User: The target is a bacterial thiamine-binding protein domain-containing protein, possibly just one domain of it. Where does this 92-residue minibinder sit on it?

Target: MSVIVDFSIFPMDKGTQSLSPYVARAVKIVRDSGLPYQLGPMGTAVEGEWDEVMQVIDKCYKELEPDSERIYMNIKVDSRRDRTDGLKSKTTSVTDKLTAS

Starting binder: GNSSNREIVMRMFINNDDGEVILLLPLRNGRGEVASDRYVYDAKRISEADYRRVARDLRRRFRELGMDADMMAVVLQDLADEFAVLIAAAQQ

Co-folded model of the target and the binder:
């Protein structure tokens, strides 16, 4: 079952430097994923199966991680119809990957 | 210790068909120490007091973990903005 996720990620350790190069790297990963997506001024909407979308988000994190000391991620999930239990299980997995290391 | 020393904040909002808003706030500091708070609200009853509780908890977690104050300010502003939208929607 597909989800739509609004997603943004950017470093917080760059001071007054432009973040556009970092955002562009994340956008390229989203585009290259082949999932339906829509760019917006505050983030990117991505549609797909939960695991596919979360894998794209993970790739974006790993792309920025080597050269960023502080990373802020924003994720907004629109979950409809009978999906409450599945979402809980999958959100724990993403949280564990990002906070366990 | 842990080879990763990145500070991470993830702000995750989930809206579901059950009329719930779920907020997850995983944090990790530069030493690999973590905190993750979870909040569940009735979308029709979410209030300013709910925001104040989350904001108080977040400030406490940033102090406990020694995380960057400028980053905290950005996250608090984003939370204030989102709660304002949610509170307005609850009043309709």
């Amino acid at each position: 079952m597909s989800v739509i996720v609004d997603f943004s990620i950017f470093p917080m350790d760059k001071g007054t430097q432009s973040l556009s190069p970092y955002v562009a790297r994340a956008v390229k990963i989203v585009r290259d994923s082949g999932l339906p997506y829509q760019l917006g001024p505050m983030g990117t909407a991505v549609e797909g199966e939960w695991d596919e979308v979360m894998q794209v988000i993970d790739k974006c994190y790993k792309e920025l991680e080597p050269d960023s000391e502080r990373i802020y991620m924003n994720i907004k999930v629109d979950s409809r119809r009978d999906r409450t239990d599945g979402l809980k299980s999958k959100t724990t997995s993403v949280t564990d990957k990002l906070t366990a290391s | 210790g842990n080879s990763s020393n990145r500070e991470i904040v993830m702000r995750m909002f989930i809206n579901n068909d059950d009329g719930e808003v779920i907020l997850l706030l995983p944090l990790r500091n530069g030493r690999g120490e973590v905190a993750s708070d979870r909040y569940v609200y009735d979308a029709k009853r979410i209030s300013e007091a709910d925001y104040r509780r989350v904001a108080r908890d977040l400030r406490r977690r940033f102090r406990e973990l020694g995380m960057d104050a400028d980053m905290m300010a950005v996250v608090l502003q984003d939370l204030a903005d989102e709660f304002a939208v949610l509170i307005a929607a609850a009043q309709q």

Reply: The site centres on the target strand from R70 to S79, with nearby helices and loops. The binder's first strand pairs with it through backbone hydrogen bonds, while the binder's second helix lies over its side chains. All structures and outcomes here are computed predictions, not experimental measurements.

User: Each trial alters the best design so far, initially the starting binder. What does R6F+R28T do?

Reply: The modelled interaction gets weaker. Binder loop residue R6 forms a salt bridge with target E65 and hydrogen-bonds to nearby backbone, while R28, on the binder's second strand, hydrogen-bonds to target Y61. The variant cannot be placed reliably. Losing these polar links may matter, but the substitutions cannot be judged separately.

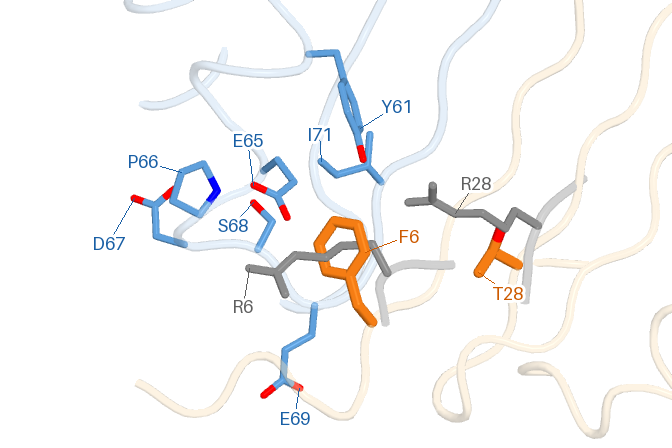
R6F+R28T near target Y61, E65 and E69, with old side chains gray, new ones orange and target residues blue. Throughout, dashed lines are the polar contacts of just the one model drawn; some don't hold up in repeat predictions, and the text doesn't count them.

User: What about E82W, in the second helix?

Reply: It makes the modelled interaction much weaker. Binder E82 forms a salt bridge with target K76, which a bulky, neutral tryptophan cannot reproduce. That is a plausible cause, though there is no dependable structure of the new complex to check.

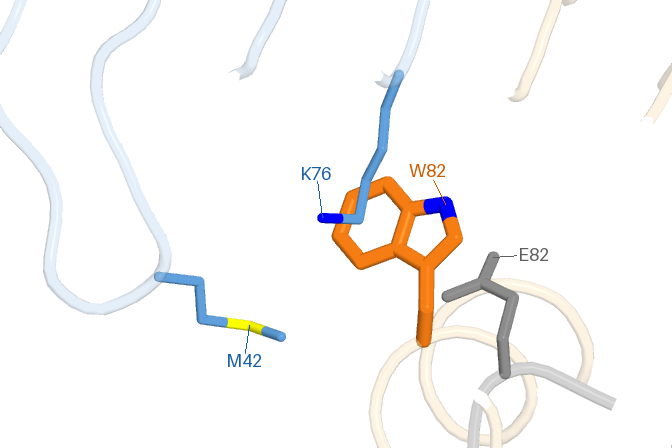
E82W beside target M42 and K76.

User: And M71R, in the same helix?

Reply: The modelled interaction weakens sharply. Binder M71 nestles against target M12, R70, I71 and Y72; with arginine, the binder's placement is uncertain. A positive charge probably suits neither this greasy patch nor the neighbouring target R70.

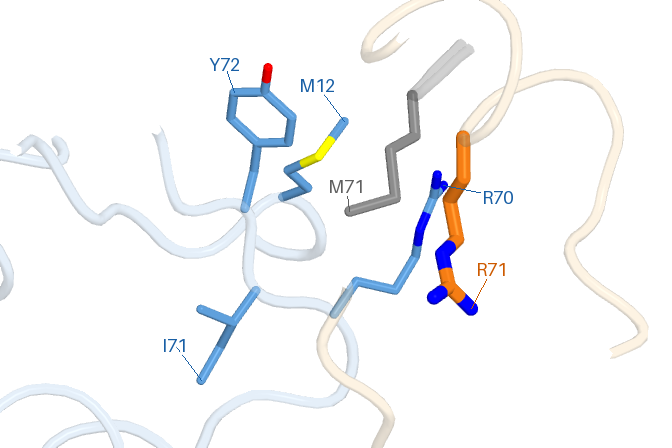
M71R among target M12, R70, I71 and Y72.

User: How does V74F fare?

Reply: The modelled interaction stays about the same, so valine remains. From the second helix, binder V74 touches target M12 and Y72. Phenylalanine also reaches target F10, but binder D17 loses its hydrogen bond to target R81. Covering more surface brings no clear benefit here.

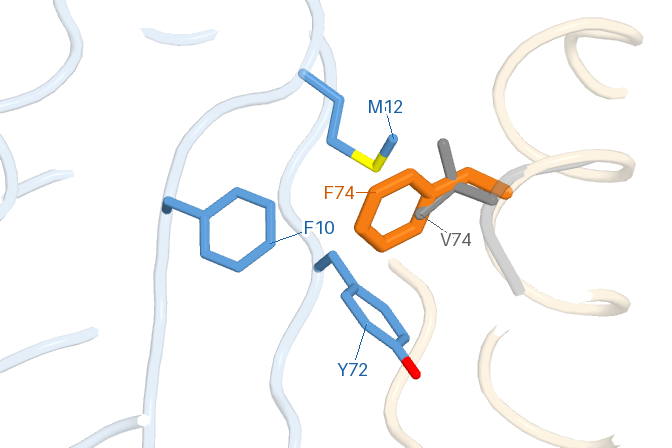
V74F with target F10, M12 and Y72.

User: What happens with R11I, on the first strand?

Reply: The modelled interaction gets stronger, and R11I is carried forward. Arginine hydrogen-bonds to target Y72 and N74; isoleucine packs against them instead, keeping the backbone pairing with target M73 and I75. Binder D78 gains a hydrogen bond to target N74, although binder R6 loses its salt bridge. Isoleucine's branched, nonpolar side chain favors strands and may fit better beside the tyrosine ring.

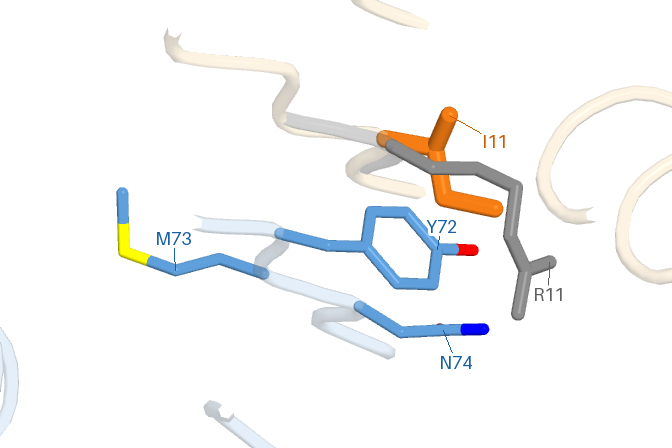
R11I alongside target Y72, M73 and N74.

User: And F13S, further along that strand?

Reply: This gives a weaker modelled interaction than the R11I design. Serine preserves the backbone bonds to target I75 and V77, but the binder's helix loses contacts: V74 with target Y72, D78 with target N74, and the E82 salt bridge with target K76. The phenyl ring may help hold that helix in position.

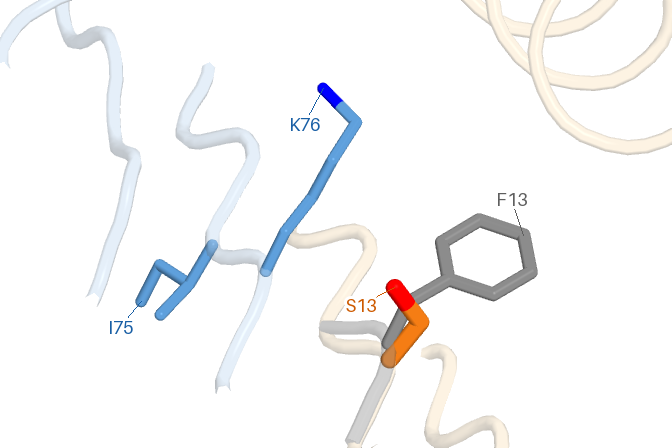
F13S near target I75 and K76, with the old binder overlaid on the new pose.

User: What comes of I8W+V75Y?

Reply: The modelled interaction becomes far weaker. On the binder's first strand, W8 keeps isoleucine's contact with target Y61 and adds target M73 and L98. On its helix, Y75 still touches target Y72 and adds a hydrogen bond to the target M73 backbone. Binder D17, however, ends up near the like-charged target D82. The large rings may strain the fit, though neither can be blamed individually.

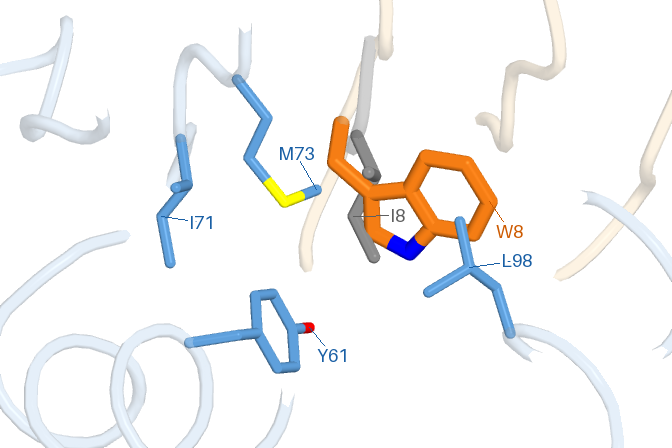
I8W with target Y61, M73 and L98, the old binder superimposed on the new pose.

User: How about F13Y+N16Q?

Reply: The pair weakens the modelled interaction. Binder Y13 retains the strand pairing and adds packing against target K76, while binder Q16, like the asparagine before it, only grazes target S79. Binder D78 loses its hydrogen bond to target N74, and binder R6 regains its salt bridge. These mixed changes do not clearly explain the result.

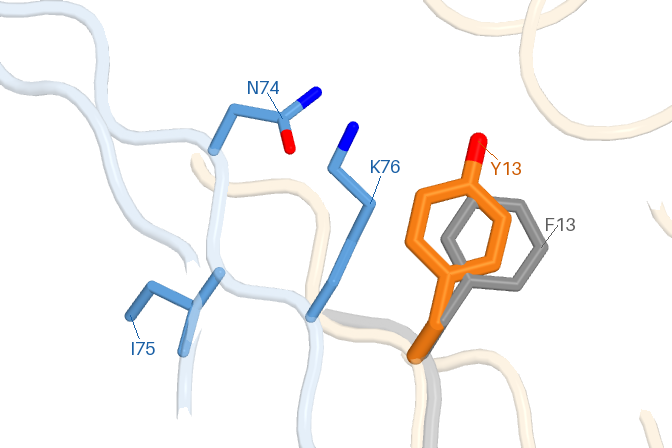
F13Y beside target N74, I75 and K76, with the old binder laid over the new pose.

User: What does R6N+M12W do?

Reply: It leaves the modelled interaction roughly unchanged and is not kept. Binder N6 gives up arginine's hydrogen bonds to the backbone of target E65 and S68. On the first strand, binder M12 touches target M54 and I75, and tryptophan extends that reach to target V77, T91, V94 and T95. A loss and a gain may cancel, or both may matter little.

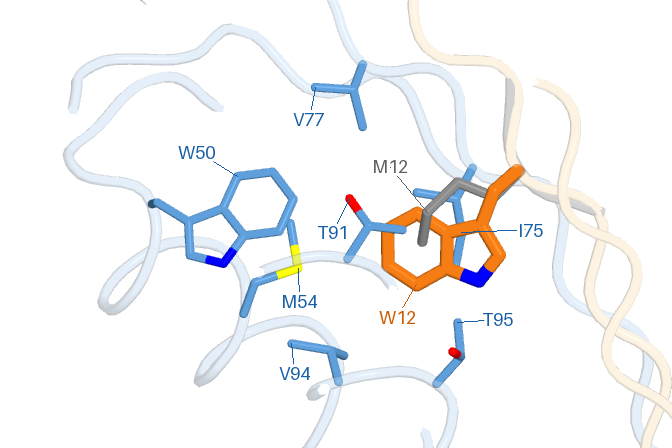
M12W among target M54, I75, V77, T91 and V94, with the old binder aligned to the new pose.

User: And R6H+D78V?

Reply: A much weaker modelled interaction results. Binder H6 keeps arginine's contacts with target E65, S68 and E69. In the helix, binder D78 hydrogen-bonds to target Y72 and N74, whereas valine hardly reaches them; binder V9 also loses contact with target Y72. This suggests the missing aspartate matters, although D78V is not tested alone.

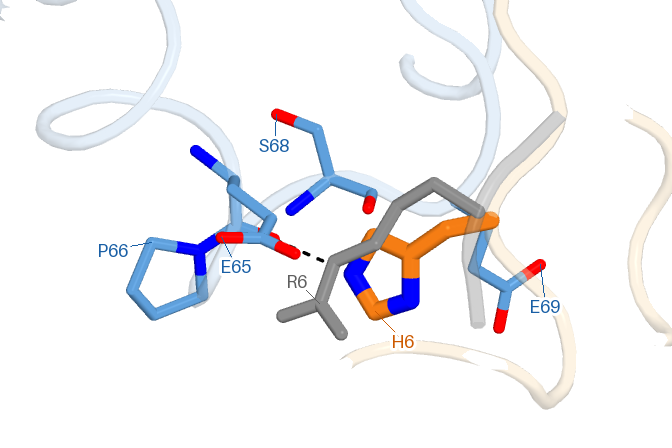
R6H near target E65, S68 and E69, with the old binder overlaid on the new pose.

User: What is the effect of D17N?

Reply: The modelled interaction is essentially as before, so aspartate stays. In the loop after the first strand, binder D17 rests against target R80 and hydrogen-bonds to the target R81 backbone. Asparagine only brushes that region, suggesting these contacts contribute little.

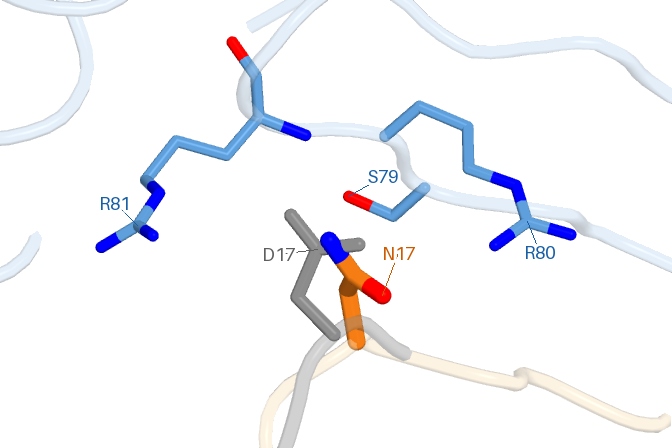
D17N beside target S79, R80 and R81.

User: How does I14L compare?

Reply: The modelled interaction gets weaker. Binder I14, on the first strand, packs against target V77; leucine keeps that contact and adds target W50. The contacts do not explain the decline, but leucine's lower preference for strands might.

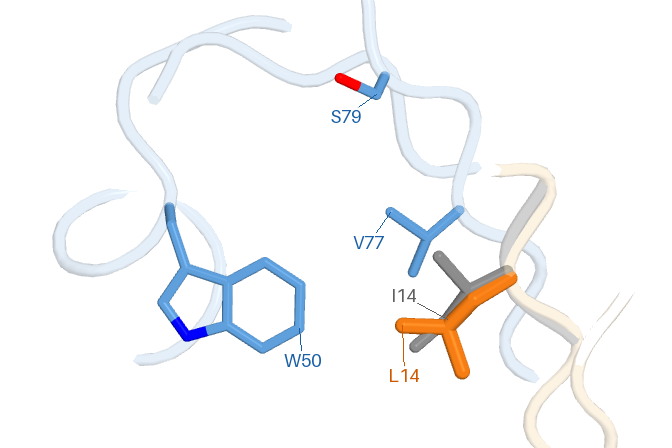
I14L with target W50, V77 and S79.

User: And I8V?

Reply: It strengthens the modelled interaction and joins R11I in the best design so far. Valine touches target Y61 just as isoleucine does, so the contacts offer no explanation. A smaller branched side chain may sit more comfortably here, which would also fit the result with I8W+V75Y.

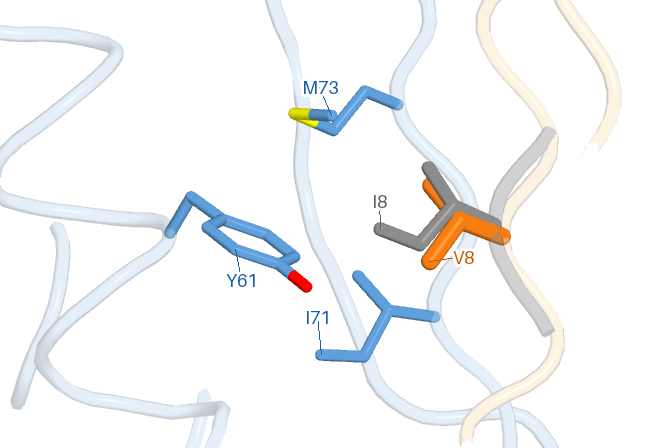
I8V near target Y61, I71 and M73.

User: What about S4H, in the binder's opening loop?

Reply: There is no real change in the modelled interaction, and serine is retained. Binder S4 has no consistent partner, while histidine leans on target E69 and hydrogen-bonds to it. Such a bond may gain little over bonding to water.

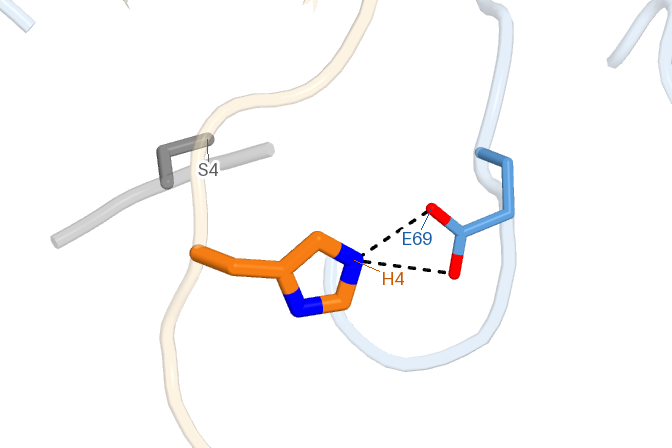
S4H beside target E69, with the old binder superimposed on the new pose.

User: What happens with N5I+N15D?

Reply: The modelled interaction comes out weaker. Binder loop position 5 makes no lasting target contact either way, and binder strand position 15 keeps its backbone bonds to target V77 and S79. Binder M71 even gains packing against target Y72, so the contacts leave this result unexplained.

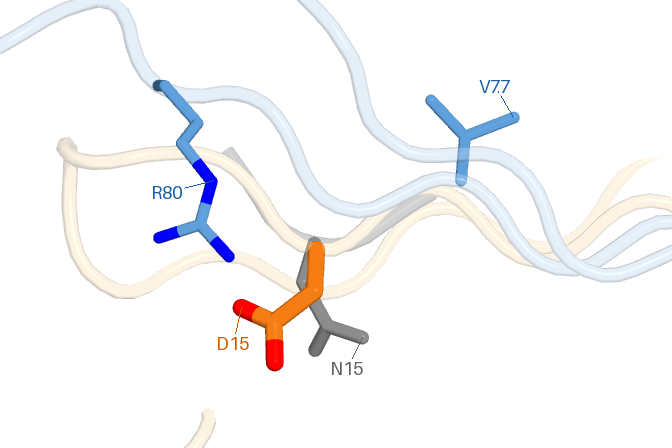
N15D with target V77 and R80.

User: And N16H+V75G?

Reply: Together they make the modelled interaction stronger, and both are kept. At the end of the first strand, binder N16 only skims target S79, whereas histidine packs against it and hydrogen-bonds to it. Binder D17 also gains backbone pairing with that serine. In the helix, glycine largely gives up valine's contact with target Y72, while binder M71 gains one, and binder D78 replaces binder I11 in packing against target N74. Longer strand pairing, a resettled helix or both could be responsible.

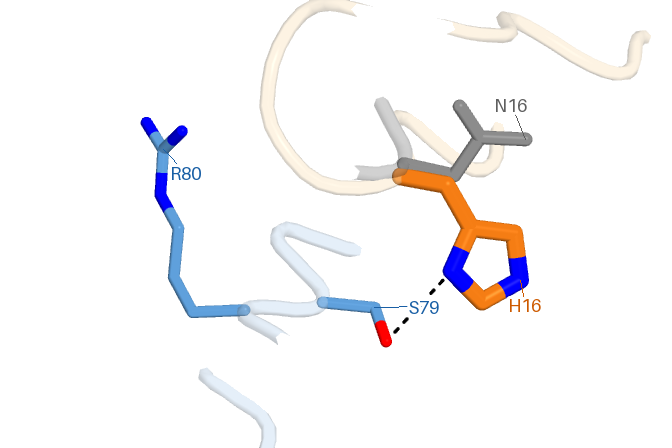
N16H beside target S79 and R80.

User: Which design is best overall?

Reply: It carries I8V+R11I+N16H+V75G. Its modelled interaction is much stronger than the starting binder's, and its interface is predicted with confidence.

Final binder: GNSSNREVVMIMFINHDDGEVILLLPLRNGRGEVASDRYVYDAKRISEADYRRVARDLRRRFRELGMDADMMAVGLQDLADEFAVLIAAAQQ

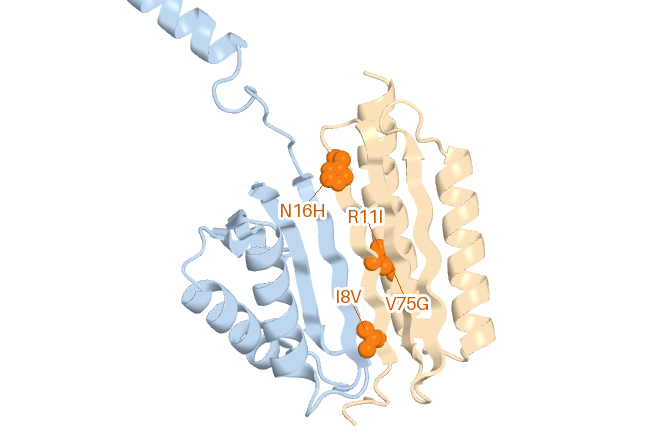
The whole final complex, with the target pale blue, the binder pale orange and side chains that differ from the start as orange spheres.

User: What does this target want from a binder?

Reply: The predictions favor backbone pairing from binder positions 7 to 17 along target E69 to S79. On the binder strand, they prefer branched nonpolar side chains: valine at 8 against target Y61, isoleucine at 11 against target Y72, and isoleucine at 14 against target V77. Phenylalanine suits binder position 13, and histidine at 16 is favored in combination with glycine at 75.

On the binder's helix, the favored pattern is methionine at 71 by target M12 and Y72, aspartate at 78 hydrogen-bonding to target Y72, and glutamate at 82 beside target K76.

The predictions argue against binder arginine at 71, tryptophan at 82, serine at 13 and leucine at 14. Less certainly, because they come from paired substitutions, they also disfavor valine at 78 and large rings at 8 and 75 together. Extra contacts alone do not reliably strengthen the modelled interaction.